# Designing a minibinder against enhancer of rudimentary homolog

The target is enhancer of rudimentary homolog from Pyroglyphidae, the house dust mite family. The site is formed mostly by its strands, where I5, L7, Y18, L69, F71, Y78 and P80 offer nonpolar and aromatic surface. H3 and the charged R16, D20, E22 and R73 also belong to the site.

Target sequence: MAHTIVLFQPGKLETRTYWDFESLNDALEYICHLYELHLKEDNPGLTTITYDISQLFDYLDSLTDLSCLVFQRAANLYAPFPRDWIKEKIFIFLKREASKNSNTNKMQS

The starting binder has 86 residues and meets the target with helix 3, helix 4 and its C-terminal tail.

Starting binder sequence: MKSDVEIFKELMEEFIKNKEKMSEDEMIKLVFENFDEDSPVGNFGIMVVDIFVKRGNELELVYALAETLADFLENGKDKYFIPKEQ

Computed backbone of the complex, before any changes:
């Protein structure tokens, strides 16, 4: 489990914020949740949110900035990781979650 | 003359020492007495205060954040601490 800080800037300078998480997987899950909130905001009548991974990635690419700091216990430092690294980790995370939920498919990718 | 990193590390030691006596607002005030609130170190410092207040018993994380600041400033990685211009 590696403490993870997400650095998030959807628009202009004043929109920049951060969150910290107990693990990278918690951070990745939260980033997906941010997209789901974005979809609900744009589609307030929607009761069910579905999307494919390309839609999520297009959203992440639209952000002015997205990066994270991940605690490296062996080095006693945080390492920075950029948007493309986060996208790759999200892909692996969602693929693994889909394998665990053999009867449920909330992702169309 | 003390570097930004030396000042920051001294603040972290002061916050740790006075954890039970110092409020988050007092910690933020000390950060801004030493660093401009729109500077990379000032912005990073507020984030570290927030994490320290939330996770005060995880001192290794706080010390690691201080060392991370040093590494980023020395190696030109401070872009991760500042808002991006369009």
């Amino acid at each position: 489990m590696a403490h993870t800080i997400v650095l998030f800037q959807p628009g202009k300078l004043e929109t920049r914020t951060y969150w910290d998480f107990e693990s990278l997987n918690d951070a990745l899950e939260y980033i997906c949740h941010l997209y789901e909130l974005h979809l609900k905001e744009d589609n307030p009548g929607l009761t069910t949110i579905t999307y494919d991974i390309s839609q999520l990635f297009d959203y992440l690419d639209s952000l002015t900035d997205l990066s994270c700091l991940v605690f490296q216990r062996a080095a006693n430092l945080y390492a920075p990781f950029p948007r493309d690294w986060i996208k790759e980790k999200i892909f692996i995370f969602l693929k693994r979650e889909a394998s665990k939920n053999s009867n449920t498919n909330k992702m169309q990718s | 003359m003390k570097s930004d990193v030396e000042i920051f590390k001294e603040l972290m030691e002061e916050f740790i020492k006075n954890k039970e006596k110092m409020s988050e607002d007092e910690m933020i005030k000390l950060v801004f007495e030493n660093f401009d609130e729109d500077s990379p170190v000032g912005n990073f410092g507020i984030m570290v205060v927030d994490i320290f207040v939330k996770r005060g018993n995880e001192l290794e994380l706080v010390y690691a954040l201080a060392e991370t600041l040093a590494d980023f400033l020395e190696n030109g990685k401070d872009k991760y601490f500042i808002p991006k211009e369009q």

Every structure and every effect on binding described here comes from computation, not experiment. Each trial alters the best design so far, called the parent, and is compared with it.

## N43E

Binder N43, in helix 3, has no lasting contact with the target. Is N43E predicted to enhance binding?

No, predicted binding falls, and the parent stays. The glutamate finds no steady partner either, so the contacts leave the loss unexplained.

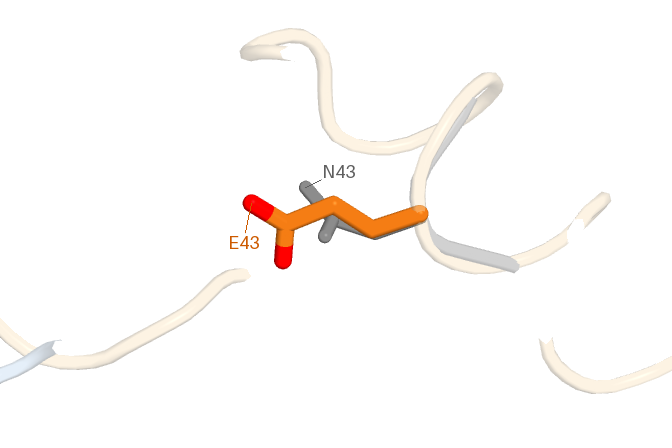
N43E, with no target residue near enough to draw; close-ups show the old side chain in gray, the new in orange and target residues in blue. Only one of the repeated predictions is pictured each time, with dashes for its possible hydrogen bonds; some don't hold up in repeat predictions, and the text doesn't count them.

## L61A

Binder L61, in helix 4, rests against target H3 and F71. Does L61A leave predicted binding unchanged?

No, it goes down. Alanine keeps neither contact, and neighbouring binder E60 loses its hold on target F71 and its salt bridge to R73. A methyl group is probably too short to fill the space beside the target's rings.

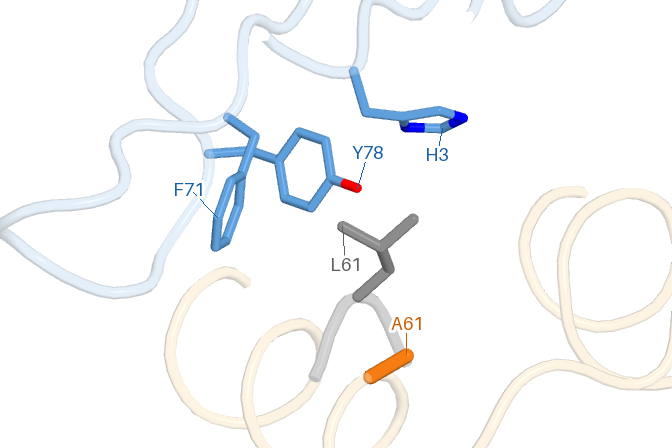
L61A with target H3, F71 and Y78.

## F81P

Binder F81, in the tail, only grazes target L69. Does F81P favour or disfavour binding in the model?

It disfavours binding. Proline meets target L7 and S67, but binder F72 leaves target L69 and P80, and binder Y80 loses its backbone hydrogen bond to target R16. Proline's restricted backbone may reshape the tail at a cost to nearby contacts.

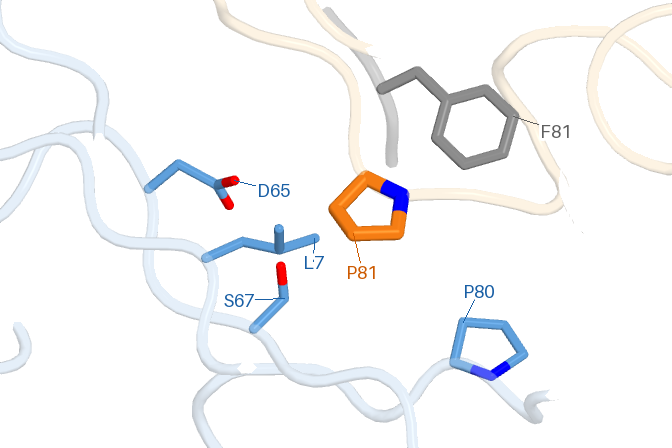
F81P with target L7, D65, S67 and P80, the old binder overlaid on the new pose.

## E58N and Y80D

Binder E58, in the loop before helix 4, sits near the like charge of target E22. Binder Y80 lies against target S67 and P80, its backbone hydrogen-bonded to R16. In what direction, if any, would E58N with Y80D move predicted binding?

Downward. N58 has no steady partner, D80 only brushes target D65 and S67, and binder K84 loses its backbone hydrogen bond to target Q9. Trading an aromatic ring for an acid near D65 may outweigh any relief from repulsion, though the two changes cannot be separated.

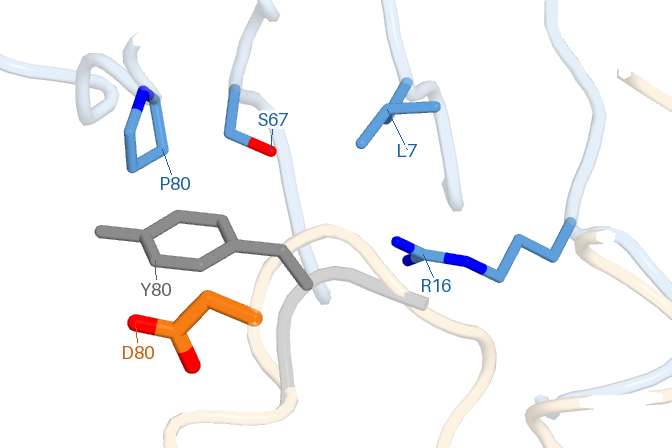
Y80D with target L7, R16, S67 and P80.

## E24K and E58R

Binder E24, in helix 2, makes no regular target contact, while E58 lies close to target E22. For the variant with E24K and E58R, which way does computed binding go?

Upward: it improves, and this design becomes the parent. R58 forms a salt bridge with target E22, and binder R55 gives up target H3 while gaining a hydrogen bond to the backbone of D20. K24 stays off the interface. Replacing repulsion with attraction is a plausible cause, but neither change is tested alone.

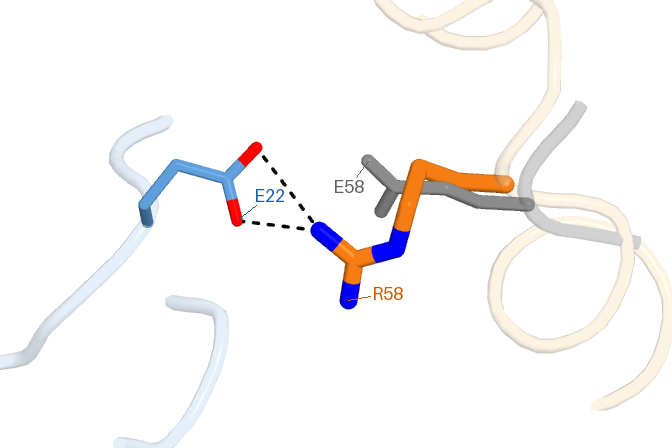
E58R with target E22.

## D50W and P83M

Binder D50, in helix 3, hydrogen-bonds to target Y18, and P83 in the tail lies against target L13 and R16. Are D50W and P83M together expected to enhance binding?

No, predicted binding is about the same, so neither is kept. W50 only skims Y18, and M83 has no lasting contact. The old contacts may be dispensable, or the changes may offset each other.

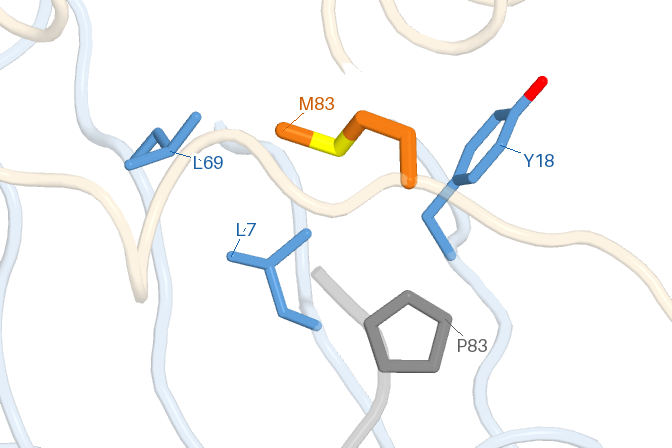
P83M with target L7, Y18 and L69, the old binder overlaid on the new pose.

## F72M

Binder F72, in helix 4, covers target L69 and P80. Does F72M leave modelled binding unchanged?

Yes, essentially, and the parent stays. Methionine keeps P80 but not L69, and binder R55 loses its hydrogen bond to the target D20 backbone. A flexible nonpolar chain seems an adequate substitute for the ring.

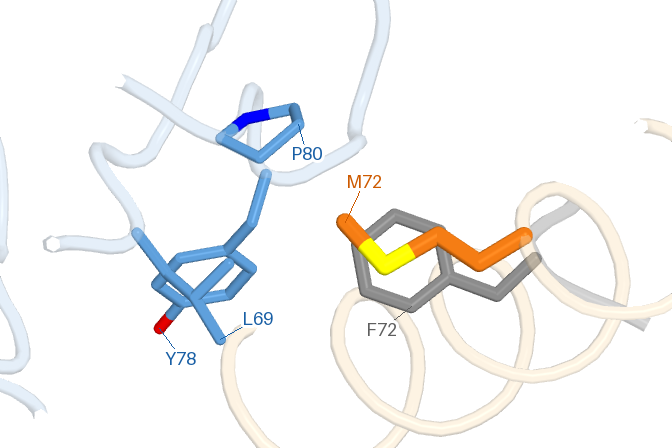
F72M with target L69, Y78 and P80.

## L61G

Binder L61 sits against target H3 and F71. Is L61G predicted to favour or disfavour binding?

It strongly disfavours binding. Glycine loses both contacts and makes only a glancing one with target Y78. The loss is larger than with alanine, probably because glycine removes the whole side chain and also tends to destabilize helices.

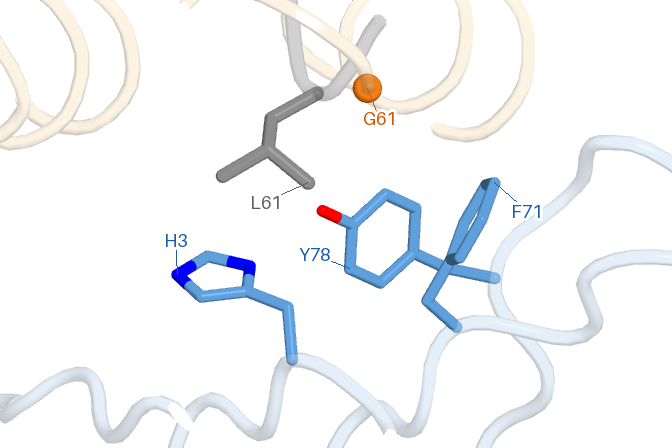
L61G with target H3, F71 and Y78.

## R58A

Binder R58 forms a salt bridge with target E22. Which way, if any, would R58A move predicted binding?

Neither way: it stays about level, and R58 is retained. Alanine has no steady contact, and binder R55 loses its hydrogen bond to the target D20 backbone. The R58 bridge thus appears dispensable, so the earlier gain may owe more to removing E58, or to E24K.

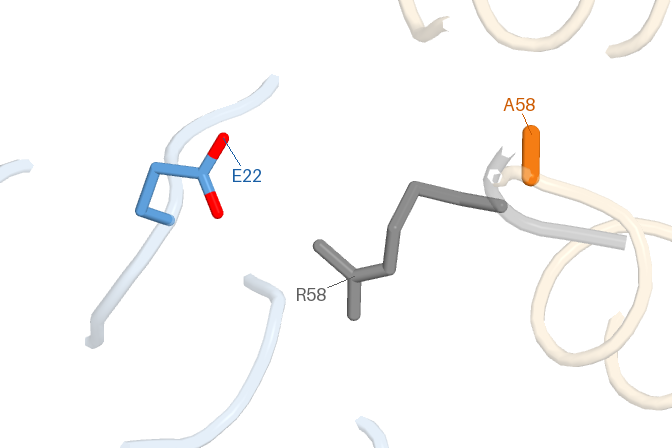
R58A with target E22.

## I51K and Y80R

Binder I51, in helix 3, nestles against target H3, I5 and D20, while binder Y80 touches target P80. What is the direction of any predicted change in binding with I51K and Y80R?

Downward, and steeply. The binder can no longer be placed reliably, so there are no new contacts to interpret. Both changes put a charge against nonpolar surface, and either or both could be responsible.

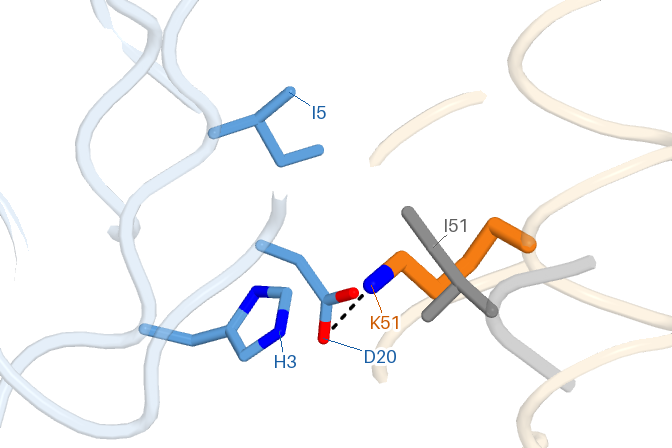
I51K with target H3, I5 and D20.

## F72W

Binder F72 lies over target L69 and P80. Does F72W enhance computed binding?

No, it is about the same, and the parent stands. Tryptophan touches the same residues. Together with the methionine result, this suggests that the position accepts sizeable hydrophobic side chains of various shapes, with no reward for extra bulk.

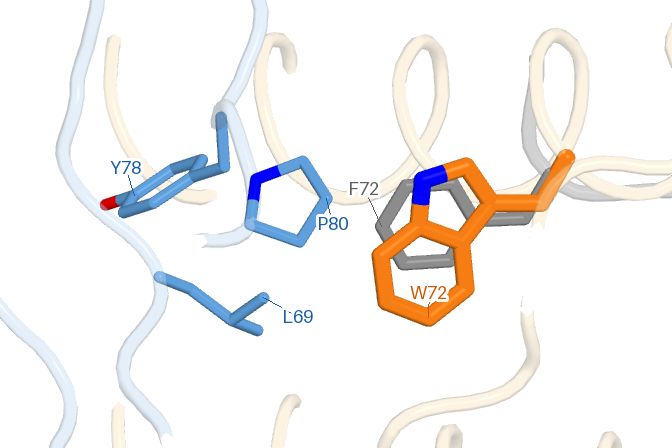
F72W with target L69, Y78 and P80.

## E85K

Binder E85, near the tip of the tail, just brushes target L13. Does E85K leave predicted binding unchanged?

No, it goes up, and this design becomes the parent. K85 lies against target Y18 without forming a salt bridge. Lysine's long chain may suit the aromatic ring, and the charge reversal may help the tail settle on a site that includes acidic residues.

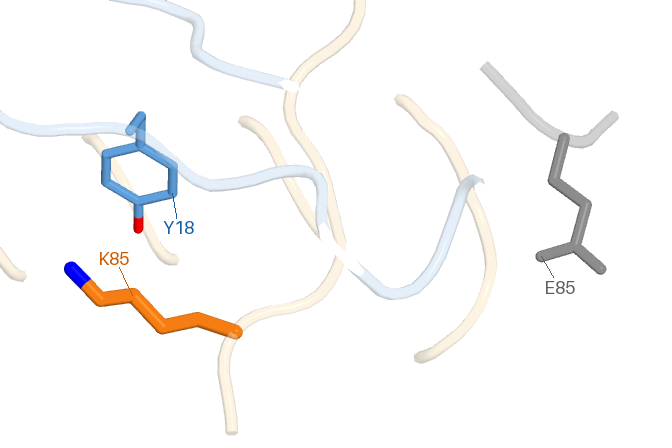
E85K with target Y18, the old binder overlaid on the new pose.

## Y80M

In this parent, binder Y80 contacts target S67 and P80. Does Y80M favour or disfavour modelled binding?

It disfavours binding. Methionine keeps target P80 but loses S67. Further away, binder A64 gains target N76, while binder E60 loses its salt bridge to target R73. Tyrosine's broad ring probably covers this patch better than a slender chain does.

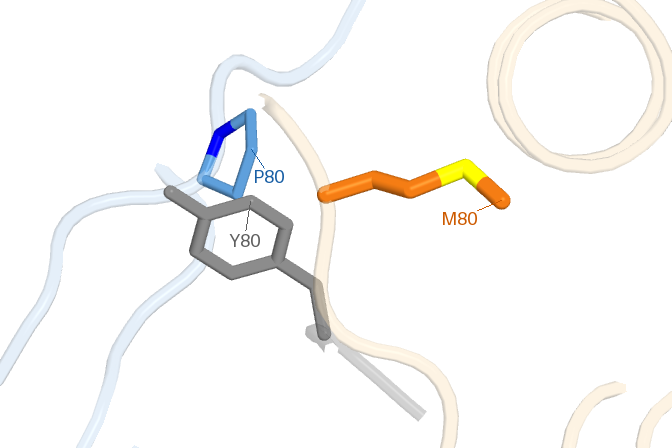
Y80M with target P80, the old binder overlaid on the new pose.

## R55V

Binder R55, in helix 3, forms salt bridges with target D20 and E22 and a hydrogen bond to the D20 backbone. In what direction would R55V be expected to move binding, if at all?

Downward. Valine scarcely reaches target H3, D20 and E22, and binder I51 loses contact with H3. A short, uncharged side chain cannot pair with these acids, which likely explains the loss.

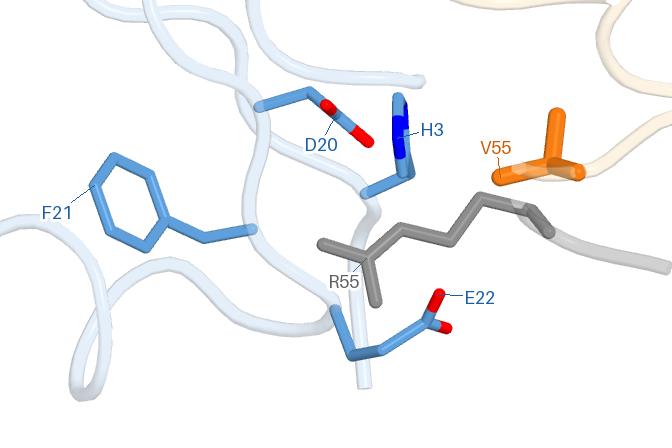
R55V with target H3, D20, F21 and E22.

## M47Y and I82S

Binder M47, in helix 3, rests on target I5 and Y18, and I82 in the tail also meets Y18. With M47Y and I82S, which way does predicted binding go?

Downward: it deteriorates sharply. The binder shifts, Y47 touches L7 and Y18 but not I5, and S82 has no steady contact. Also lost are binder I51's contact with target H3, E60's bridge to target R73 and binder F81's backbone hydrogen bond to target R16. A rigid ring at 47, less nonpolar cover at 82, or both may be the cause.

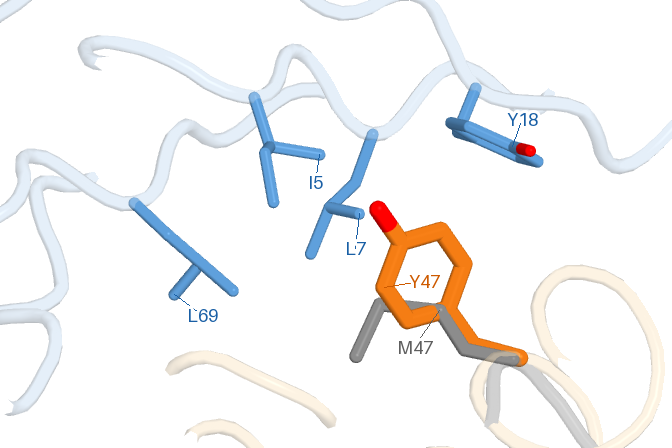
M47Y with target I5, L7, Y18 and L69, the old binder overlaid on the new pose.

## I51E and E67F

Binder I51 contacts target H3, I5 and D20, while binder E67, in helix 4, only grazes target N76 and L77. Are I51E and E67F together predicted to enhance binding?

No, they reduce it greatly, and the model finds no trustworthy placement for the binder. An acid beside nonpolar I5 and acidic D20 is a plausible cause, although a contribution from E67F cannot be excluded.

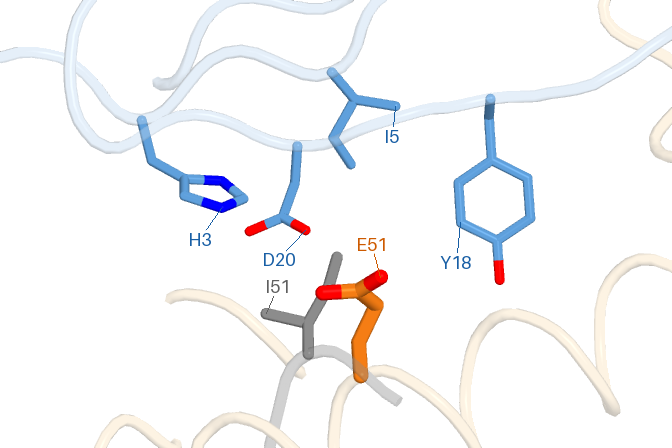
I51E with target H3, I5, Y18 and D20.

## R55I

Binder R55 pairs its positive charge with target D20 and E22. Does R55I leave computed binding unchanged?

No, it goes down. Like valine, isoleucine only skims target H3, D20 and E22, and binder I51 again loses H3. Binder Y80 gains target L69, but the added nonpolar contact apparently cannot replace arginine's reach and charge.

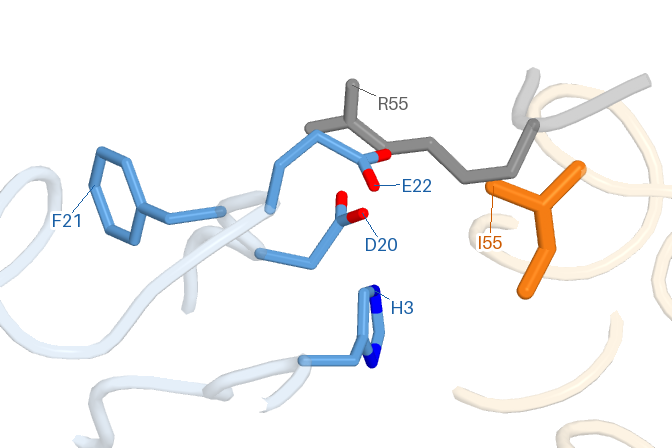
R55I with target H3, D20, F21 and E22.

## L65F

Binder L65, in helix 4, leans on target Y78. Does L65F favour or disfavour binding in the prediction?

It disfavours binding. Phenylalanine keeps Y78 and adds target I5, yet binder L61 loses target F71 and binder F81 loses its backbone hydrogen bond to target R16. The larger ring may disturb the fit of its neighbours.

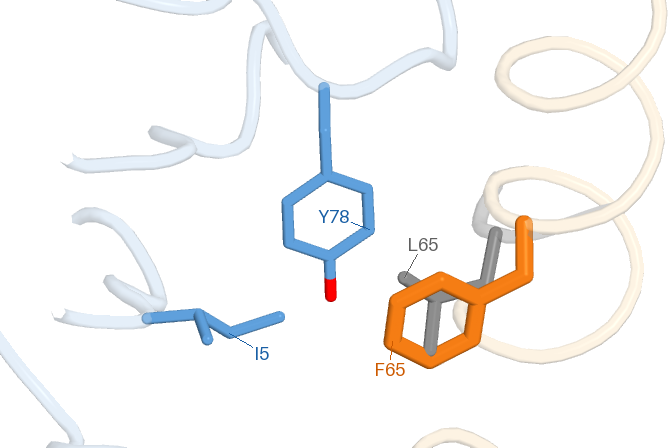
L65F with target I5 and Y78.

## I51Y

Binder I51 fits against target H3, I5 and D20. In what direction, if any, would I51Y move predicted binding?

Downward. Tyrosine hydrogen-bonds to H3 and D20 and reaches Y18, but leaves I5. Binder M47 also loses target I5, and binder K54 loses its salt bridge to D20, although binder L65 picks up I5. The new hydrogen bonds apparently fail to repay the loss of isoleucine's compact fit.

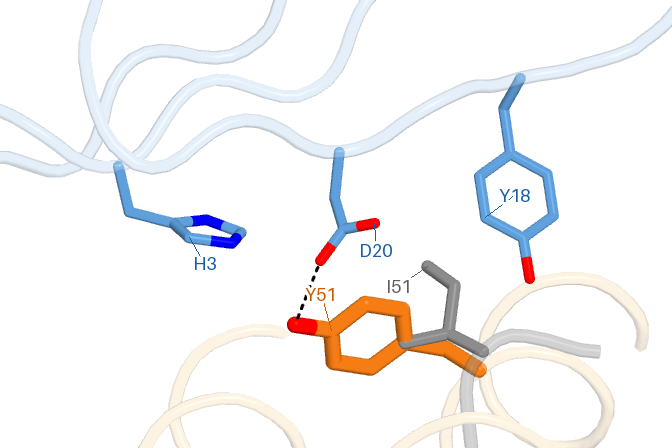
I51Y with target H3, Y18 and D20, the old binder overlaid on the new pose.

## The best design

The best design carries E24K, E58R and E85K, each replacing an acid with a base. It is predicted to bind far better than the starting design, and its interface is modelled with confidence.

Final binder sequence: MKSDVEIFKELMEEFIKNKEKMSKDEMIKLVFENFDEDSPVGNFGIMVVDIFVKRGNRLELVYALAETLADFLENGKDKYFIPKKQ

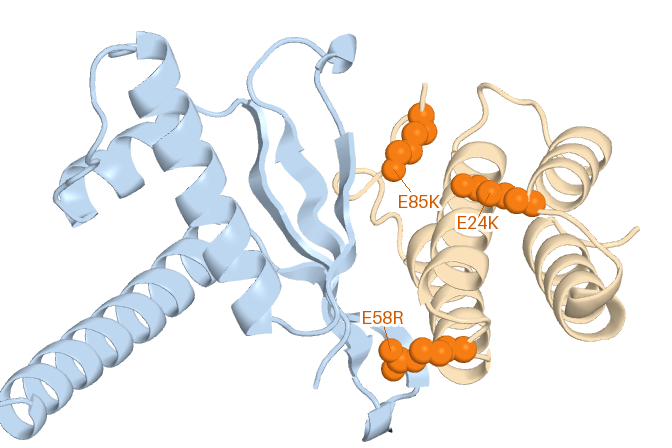
The whole final complex, with the target in pale blue, the binder in pale orange and side chains that differ from the start as orange spheres.

## What this target wants from a binder

The predictions favour a closely fitted nonpolar centre: binder M47 and I51 over target I5, L61 against target H3 and F71, and L65 against target Y78. Shrinking 61, enlarging 65 or putting tyrosine at 51 weakens predicted binding. Charges at 51 and tyrosine at 47 also look risky, though they are tested only alongside other changes. Position 72 is more forgiving, accepting phenylalanine, methionine or tryptophan.

Beside target D20 and E22, the predictions favour a long, positive side chain at binder 55 over a branched nonpolar one. At 58, arginine or alanine will do, and an acid is probably best avoided.

In the binder's tail, they favour tyrosine at 80 against target S67 and P80, phenylalanine over proline at 81, and lysine over glutamate at 85, by target Y18. Throughout, a new contact is a poor guide to predicted gain when it displaces the contacts around it.